# Shaping a nanobody against a bacterial TIR domain

The target was the CD-NTase-associated protein 12/Pycsar effector protein TIR domain-containing protein from Candidatus Curtissbacteria.

Target sequence: MIYITSTIHHSWNRKFNAKLCEALEKRGIKVYLPQRDTIQDKKIIFKQNHRVISRVKAVLAIAINESPNWGVEIGFSYGIGKKVIALTQARHEIPLMAKSMFSEVLEVKDPNNIKEYIDRLVKIIPQDN

Starting nanobody, numbered sequentially: DVQLVESGGGSVQAGGSLRLSCAASGRTSSMNYMAWFRQAPGKEREFVVAINMRRGMISYADSVKGRFTISVDNAKDTVYLQMNSLKPEDTAVYYCAAFKFDPETGKAKDYWGLGTQVTVSS

Folding the sequences together gives this model.
């Protein structure tokens, strides 16, 4: 199972995160998507997400329209020894501290064209057998 | 549009048990979460328990863990809350809630029942 960290403050990210999750699940990847899979109660959001990040094989970071919470989740994931994989449109624009925490970076020209890169993305995601 | 109707509330002495039911007008299996919340007079509504319908994962509030159990009967589109070892501080209106994720918008829509009263006497 992988955890997707991405902002939900932009409508593009909310929609993109859902489409990418669906594409990964169609390839047999178990995905935790916080906007879908976390109960949206302010008092328990952190506890749920923190517990899941502690148990996943890897974290997939959407390095597009980044938010402060995106950076926090990457830092936490790296700090507890989780593999962090990034999807970006512009590798050179990723903040150095976050970029230094990524074990893999997939740079794509058009993030909306999921069909073009989904095979490459699946190859870099750790799998259980 | 989904409607949720709670039942099974009432009065009980401390240490007693109650079973709440929530009948859904739509299919419970189509929801991402089913949950129970509660609100005591003069307090904010608080989370009690939820079940993730895709994964079966259950999350309890610390105050009810080990005493309350959520279950779902998808054939009857009904969610249950078994409440054991009830305490006076469990006195509240209990609300059933359902959450459905819309992948086209990337947002969840929530549905709420009108609530059922639970009163626990010393």
């Amino acid at each position: 199972m992988i955890y997707i960290t991405s902002t939900i403050h932009h409508s593009w990210n909310r929609k993109f995160n859902a489409k990418l999750c669906e594409a990964l699940e169609k390839r047999g990847i178990k995905v935790y998507l916080p906007q879908r899979d976390t109960i949206q109660d302010k008092k328990i959001i952190f506890k749920q997400n923190h517990r899941v990040i502690s148990r996943v094989k890897a974290v997939l970071a959407i390095a597009i329209n980044e938010s402060p919470n995106w950076g926090v989740e990457i830092g936490f994931s790296y700090g507890i020894g989780k593999k962090v994989i990034a999807l970006t449109q512009a590798r050179h624009e990723i903040p150095l501290m976050a970029k230094s925490m990524f074990s893999e970076v997939l740079e794509v020209k058009d993030p909306n064209n999921i069909k073009e890169y989904i095979d490459r993305l699946v190859k870099i995601i750790p799998q259980d057998n | 549009d989904v409607q949720l109707v709670e039942s099974g509330g009432g009065s009980v002495q401390a240490g007693g048990s109650l079973r709440l039911s929530c009948a859904a007008s739509g299919r419970t299996s189509s929801m991402n979460y089913m949950a129970w919340f509660r609100q005591a007079p003069g307090k904010e509504r608080e989370f009690v328990v939820a079940i993730n319908m895709r994964r079966g994962m259950i999350s309890y509030a610390d105050s009810v863990k080990g005493r309350f159990t959520i279950s779902v009967d998808n054939a009857k589109d009904t969610v249950y809350l078994q409440m054991n070892s009830l305490k006076p501080e469990d006195t509240a209106v209990y609300y059933c809630a359902a959450f459905k994720f819309d992948p086209e918008t990337g947002k969840a829509k929530d549905y709420w029942g009108l609530g059922t009263q639970v009163t626990v006497s010393s």

Every structure and effect on binding described here was predicted computationally, not measured.

## CDR3 and the helical patch around target Arg14 and Gln35

The first variant, F101E, replaced a CDR3 phenylalanine that rested against the target's Ala18, Gln35 and Arg36. It was predicted to impair binding severely. The nanobody could no longer be placed reliably on the target, which suggests that a charged carboxylate was a poor substitute for the ring's broad, nonpolar surface.

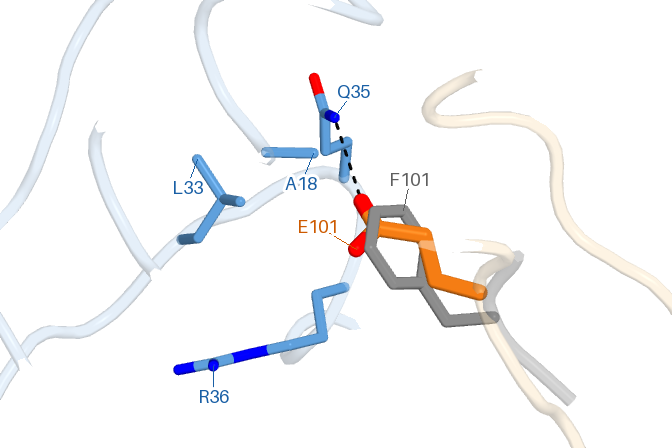
F101E beside target Ala18, Leu33, Gln35 and Arg36, with the old side chain gray, the new one orange and target residues blue. The close-ups each come from a single predicted structure, whose polar contacts are dashed; the text goes by what most predictions agree on, which may be fewer bonds.

K107Y changed a lysine that lay against target Arg14 despite their shared positive charge. Predicted binding stayed about the same. The tyrosine kept the contact and hydrogen-bonded to Arg14, so the charge repulsion had probably cost little.

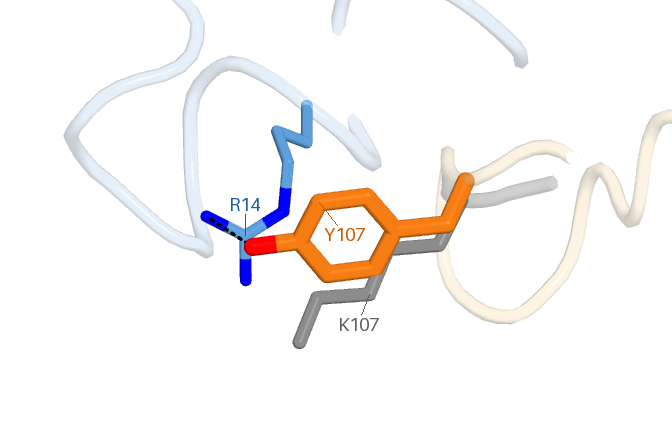
K107Y next to target Arg14.

K107Q put a neutral amide in place of that same lysine. This variant performed on par with the starting design in silico. Glutamine only grazed target Arg14, implying that close contact there was dispensable.

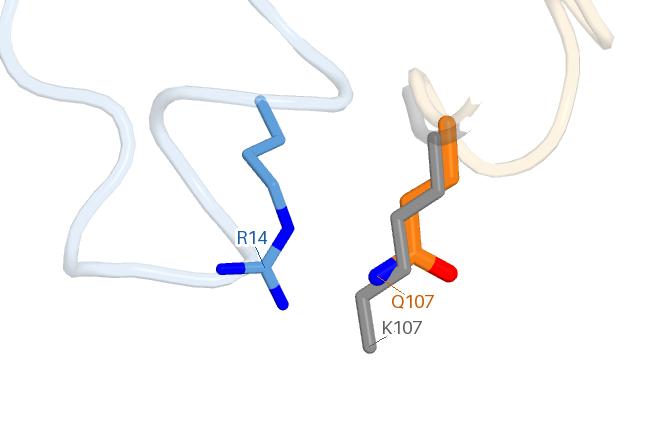
K107Q next to target Arg14.

E104D shortened a glutamate that scarcely reached target Lys15. It made no appreciable difference to predicted binding. Aspartate was just as peripheral, and the starting design remained the current lead.

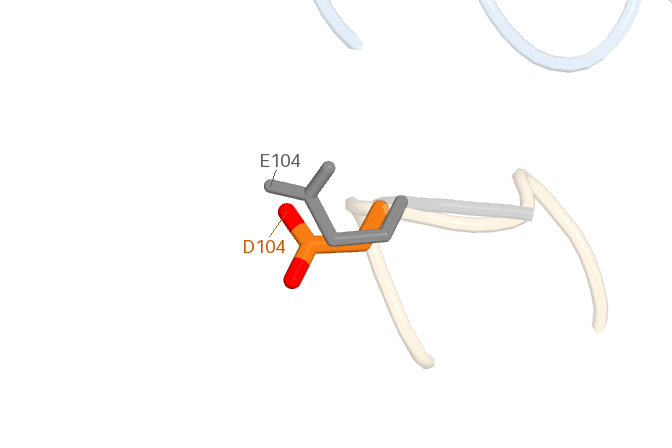
E104D, with no target residue near enough to show.

## The three loops and the stretch around target Asp37

Y33K/R55Y/A108Q altered all three CDRs. Binder Tyr33 had packed along target Asp37, Thr38 and Ile39 and hydrogen-bonded to the Asp37 backbone. Binder Arg55 had bonded to the backbone of target Val31, close to the like-charged Arg36, while binder Ala108 had no stable contact. The combination outperformed the starting design in silico and became the current lead.

Lys33 now bonded to the backbone of target Arg36. Tyr55 kept the Val31 bond, added one to Arg36 and lay against target Met1, Lys30, Tyr32 and Asp37. Gln108 bonded to the target backbone at Gln35, Arg36 and Thr38. Reduced repulsion, broader packing and backbone bonding may all have helped, but this variant could not separate them.

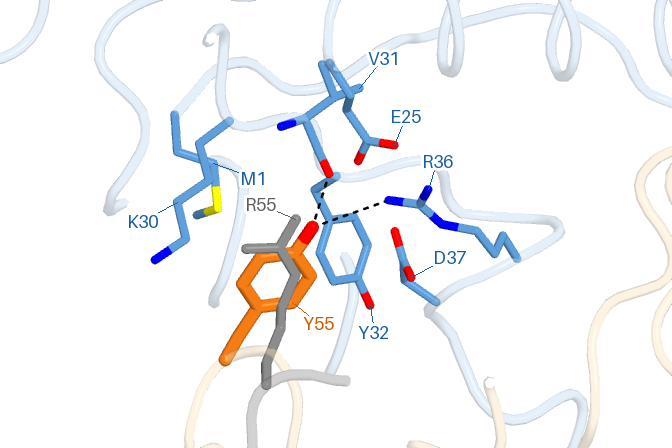
R55Y among target Met1, Glu25, Lys30, Val31, Tyr32, Arg36 and Asp37.

E104D was then tried on this new background, where Glu104 still only brushed target Lys15. Predicted binding was again essentially unchanged. Aspartate stayed at the fringe too, apparently too remote for its length to matter.

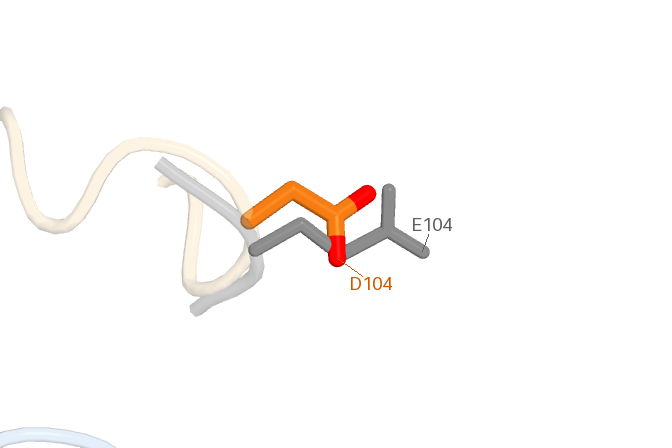
E104D in the updated nanobody, with no target residue close enough to draw.

G106S added a side chain to a glycine whose backbone hydrogen-bonded to target Gln35. The mutation was predicted to weaken binding. That bond disappeared, binder Phe101 lost touch with target Ala18, and binder Lys107 left target Arg14. Glycine may allow a close approach or backbone shape that serine cannot match.

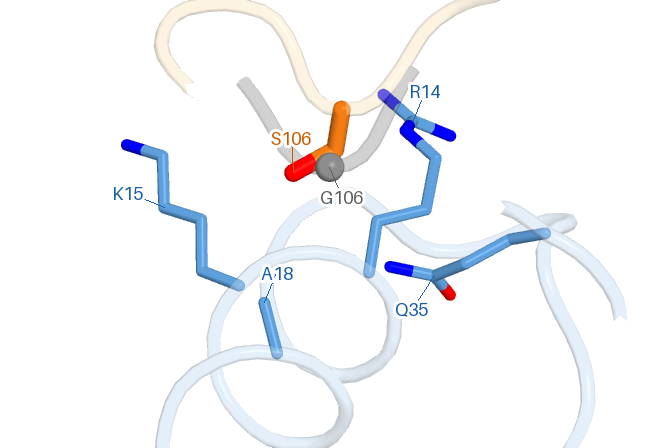
G106S near target Arg14, Lys15, Ala18 and Gln35.

In CDR2, I58R replaced an isoleucine that bonded through its backbone to target Arg51. The variant roughly matched the current lead in silico. The new arginine made only glancing contact with Arg51, so the bond was either minor or offset by rearrangements elsewhere.

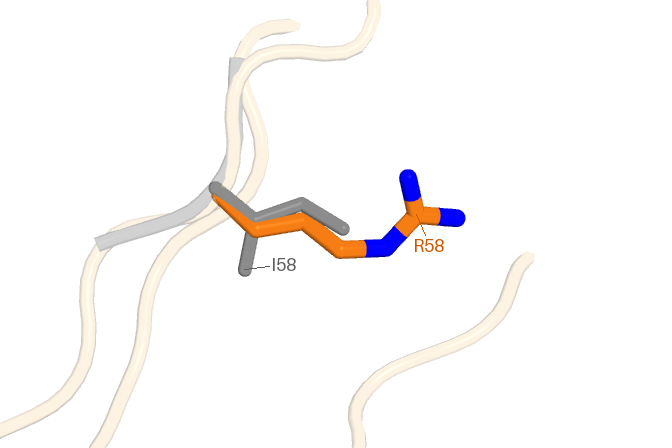
I58R, with the old binder overlaid on the new pose and no target residue near enough to show.

F99I exchanged a CDR3 ring that leaned on target Ile39 for a branched aliphatic side chain. Predicted binding held steady. The nanobody shifted, and Ile99 touched the target from Arg36 through Ile39. Other contacts were traded in the move, which may explain why the wider reach brought no gain.

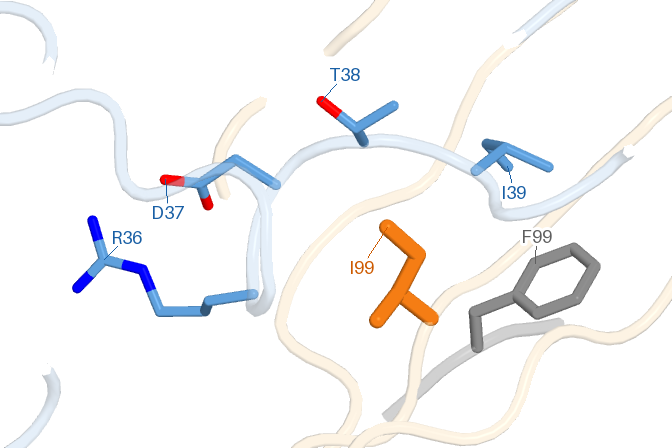
F99I alongside target Arg36, Asp37, Thr38 and Ile39.

A35L enlarged a CDR1 alanine that was just within reach of target Ile39. This variant underperformed in silico. Leucine hardly engaged the target, skimming Asp41, and the salt bridge from binder Asp62 to target Lys47 was lost. The added bulk may have disturbed how the framework sat.

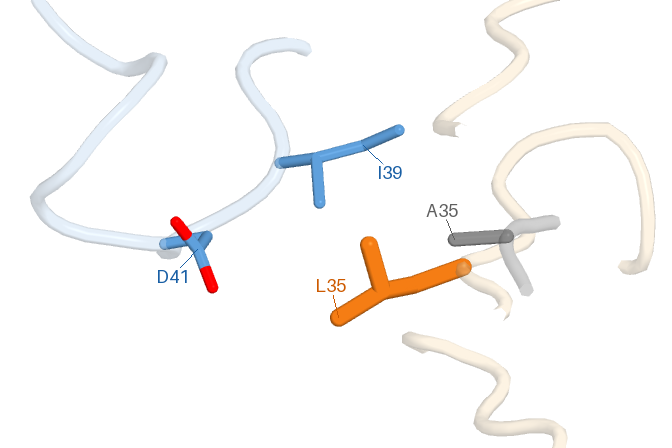
A35L near target Ile39 and Asp41.

N52H replaced a CDR2 asparagine that hydrogen-bonded to the backbone of target Asp37. It was predicted to strengthen binding and was carried into the current lead. Histidine both bonded to Asp37 and packed against it, while binder Asn32 met target Arg36 and binder Lys33 gained a bond to target Gln48. A ring offering both polarity and surface seems to have suited this spot, even though binder Arg54 lost its salt bridge to Asp37.

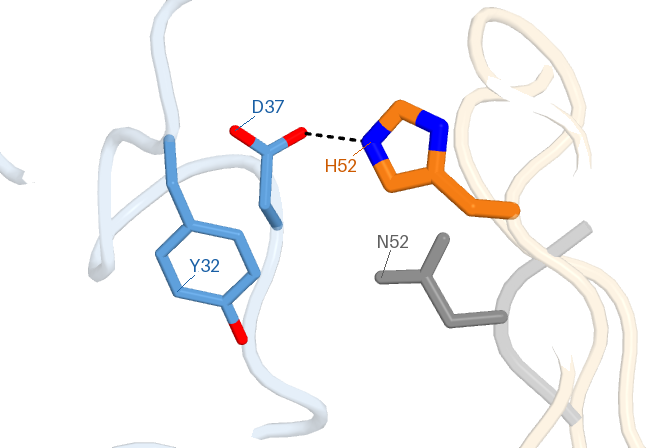
N52H beside target Tyr32 and Asp37.

## The packing surfaces of CDR2 and CDR3

F101Y added a hydroxyl to the ring seated on target Ala18, Gln35 and Arg36. The change was predicted to impair binding. Tyrosine hydrogen-bonded to Gln35 but lost Ala18, and binder Gly106 gave up its own bond to Gln35. Together with F101E, this suggested that the site prefers a nonpolar side chain.

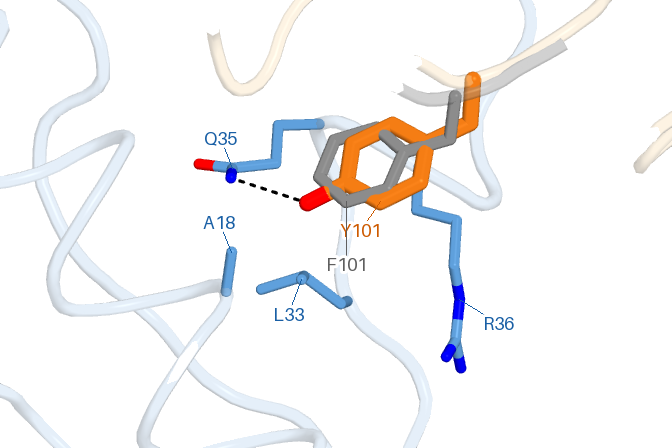
F101Y among target Ala18, Leu33, Gln35 and Arg36.

F99Y made the same substitution at the phenylalanine touching target Ile39. In silico, the effect was negligible. Tyrosine preserved that contact, as isoleucine had, so several sizeable side chains appeared able to serve here.

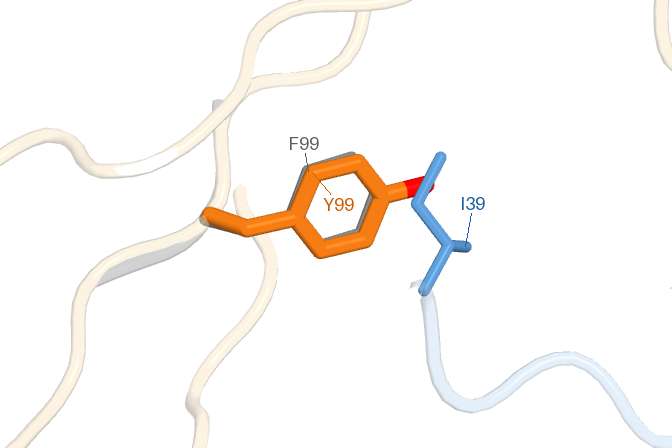
F99Y next to target Ile39.

I58T swapped an isoleucine, by now only faintly touching target Arg51, for a smaller polar residue. Predicted binding hardly moved. Threonine found no lasting partner, supporting the idea that this side chain contributed little.

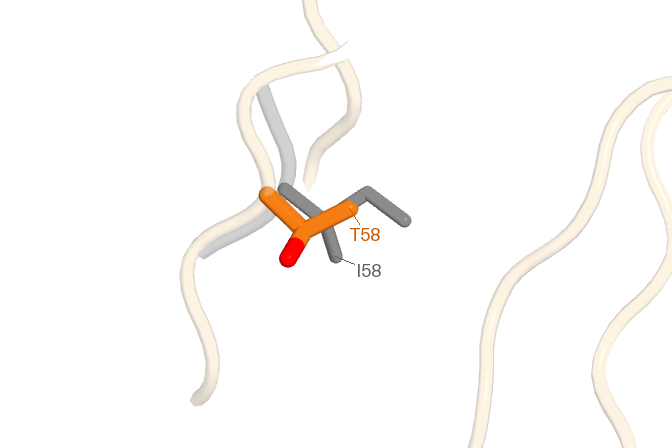
I58T, with no target residue within drawing range.

Y55N removed a ring that covered target Met1 and Lys30 and hydrogen-bonded to Glu25 and the Val31 backbone. The variant underperformed the current lead in silico. Asparagine made no consistent contact, and binder Asn32 and Met57 lost their packing on target Arg36 and Met1, respectively. It was probably too short to span the patch that tyrosine reached.

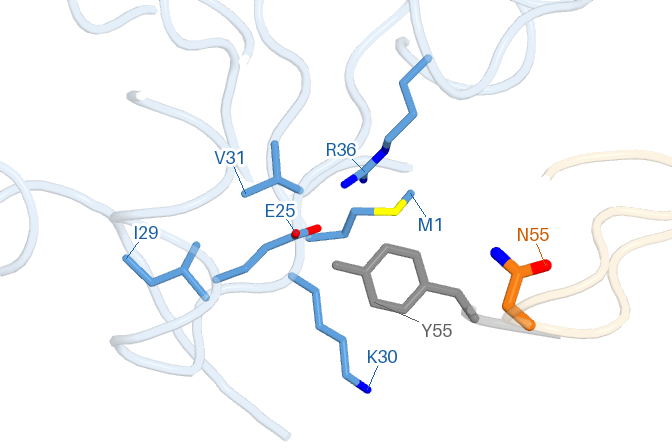
Y55N near target Met1, Glu25, Ile29, Lys30, Val31 and Arg36.

F99T/F101L/G106T changed the ring on target Ile39, the ring on target Ala18, Gln35 and Arg36, and the glycine bonded to Gln35. Together these mutations were predicted to weaken binding drastically. No dependable arrangement of the complex emerged. Earlier variants made positions 101 and 106 plausible culprits, but no single mutation could be blamed.

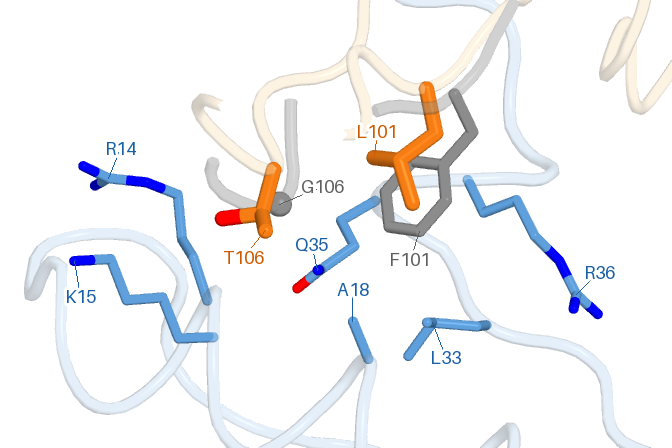
F101L and G106T with target Arg14, Lys15, Ala18, Leu33, Gln35 and Arg36.

## CDR1 and the target loop at Ile39

K33L replaced a lysine that lay against target Asp37 and Ile39 and hydrogen-bonded to Gln48 and the Asp37 backbone. It was predicted to improve binding, and the variant became the current lead. Leucine gave up those bonds but packed along Asp37, Thr38 and Ile39. Elsewhere, binder Tyr55 gained a bond to target Arg36, and binder Gln108 one to the backbone of target Gln35. A nonpolar side chain probably fitted beside Ile39 without the cost of stripping water from a charge.

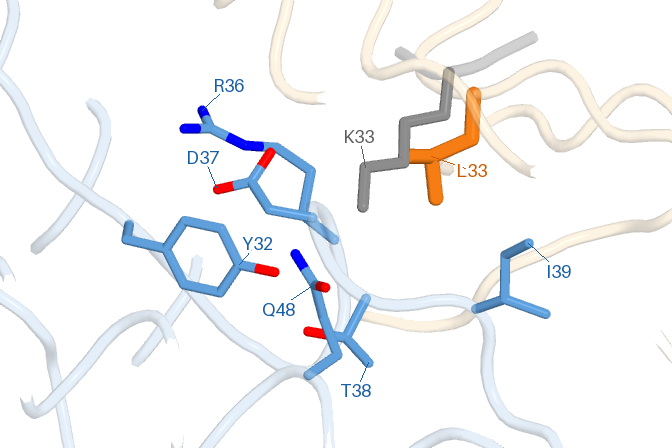
K33L among target Tyr32, Arg36, Asp37, Thr38, Ile39 and Gln48.

## The interface as a whole

The best design overall carried Y33L/N52H/R55Y/A108Q. It outperformed the starting nanobody by a wide margin in silico, and its interface was predicted with confidence.

Final sequence: DVQLVESGGGSVQAGGSLRLSCAASGRTSSMNLMAWFRQAPGKEREFVVAIHMRYGMISYADSVKGRFTISVDNAKDTVYLQMNSLKPEDTAVYYCAAFKFDPETGKQKDYWGLGTQVTVSS

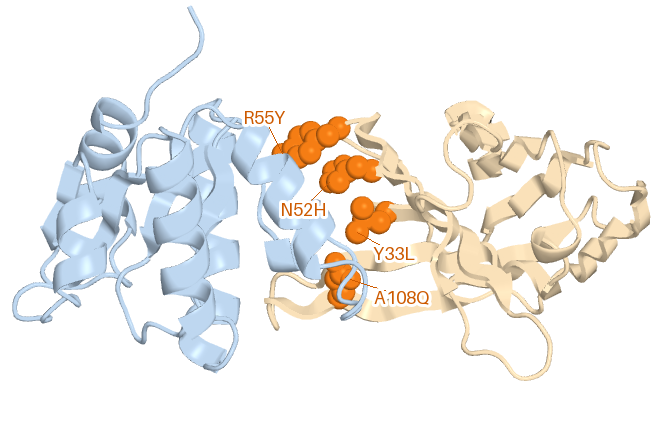
The final complex, with the target pale blue, the binder pale orange and side chains that differ from the start as orange spheres.

The predictions favor a binder that surrounds the target's Gln35 to Gln40 stretch. On the nanobody, that means nonpolar Leu33 along target Asp37 to Ile39, a hydrogen-bonding ring like His52 on Asp37, and an unsubstituted Phe101 against target Ala18, Gln35 and Arg36. Position 55 suits a long aromatic with a polar tip, which can cover target Met1 and Lys30 while bonding to Glu25, Val31 and Arg36. Gln108 bonds along the target backbone, although its contribution was never isolated. The framework adds modelled contacts that were not tested by mutation: Phe37 and Phe47 on target Ile44, and salt bridges from Glu44 and Asp62 to target Lys43 and Lys47, respectively.

Binder positions 58, 99, 104 and 107 tolerated the single mutations tried, without benefit. The predictions argue against charge or added polarity at 101, a side chain at Gly106, bulk at Ala35 and a short residue at 55.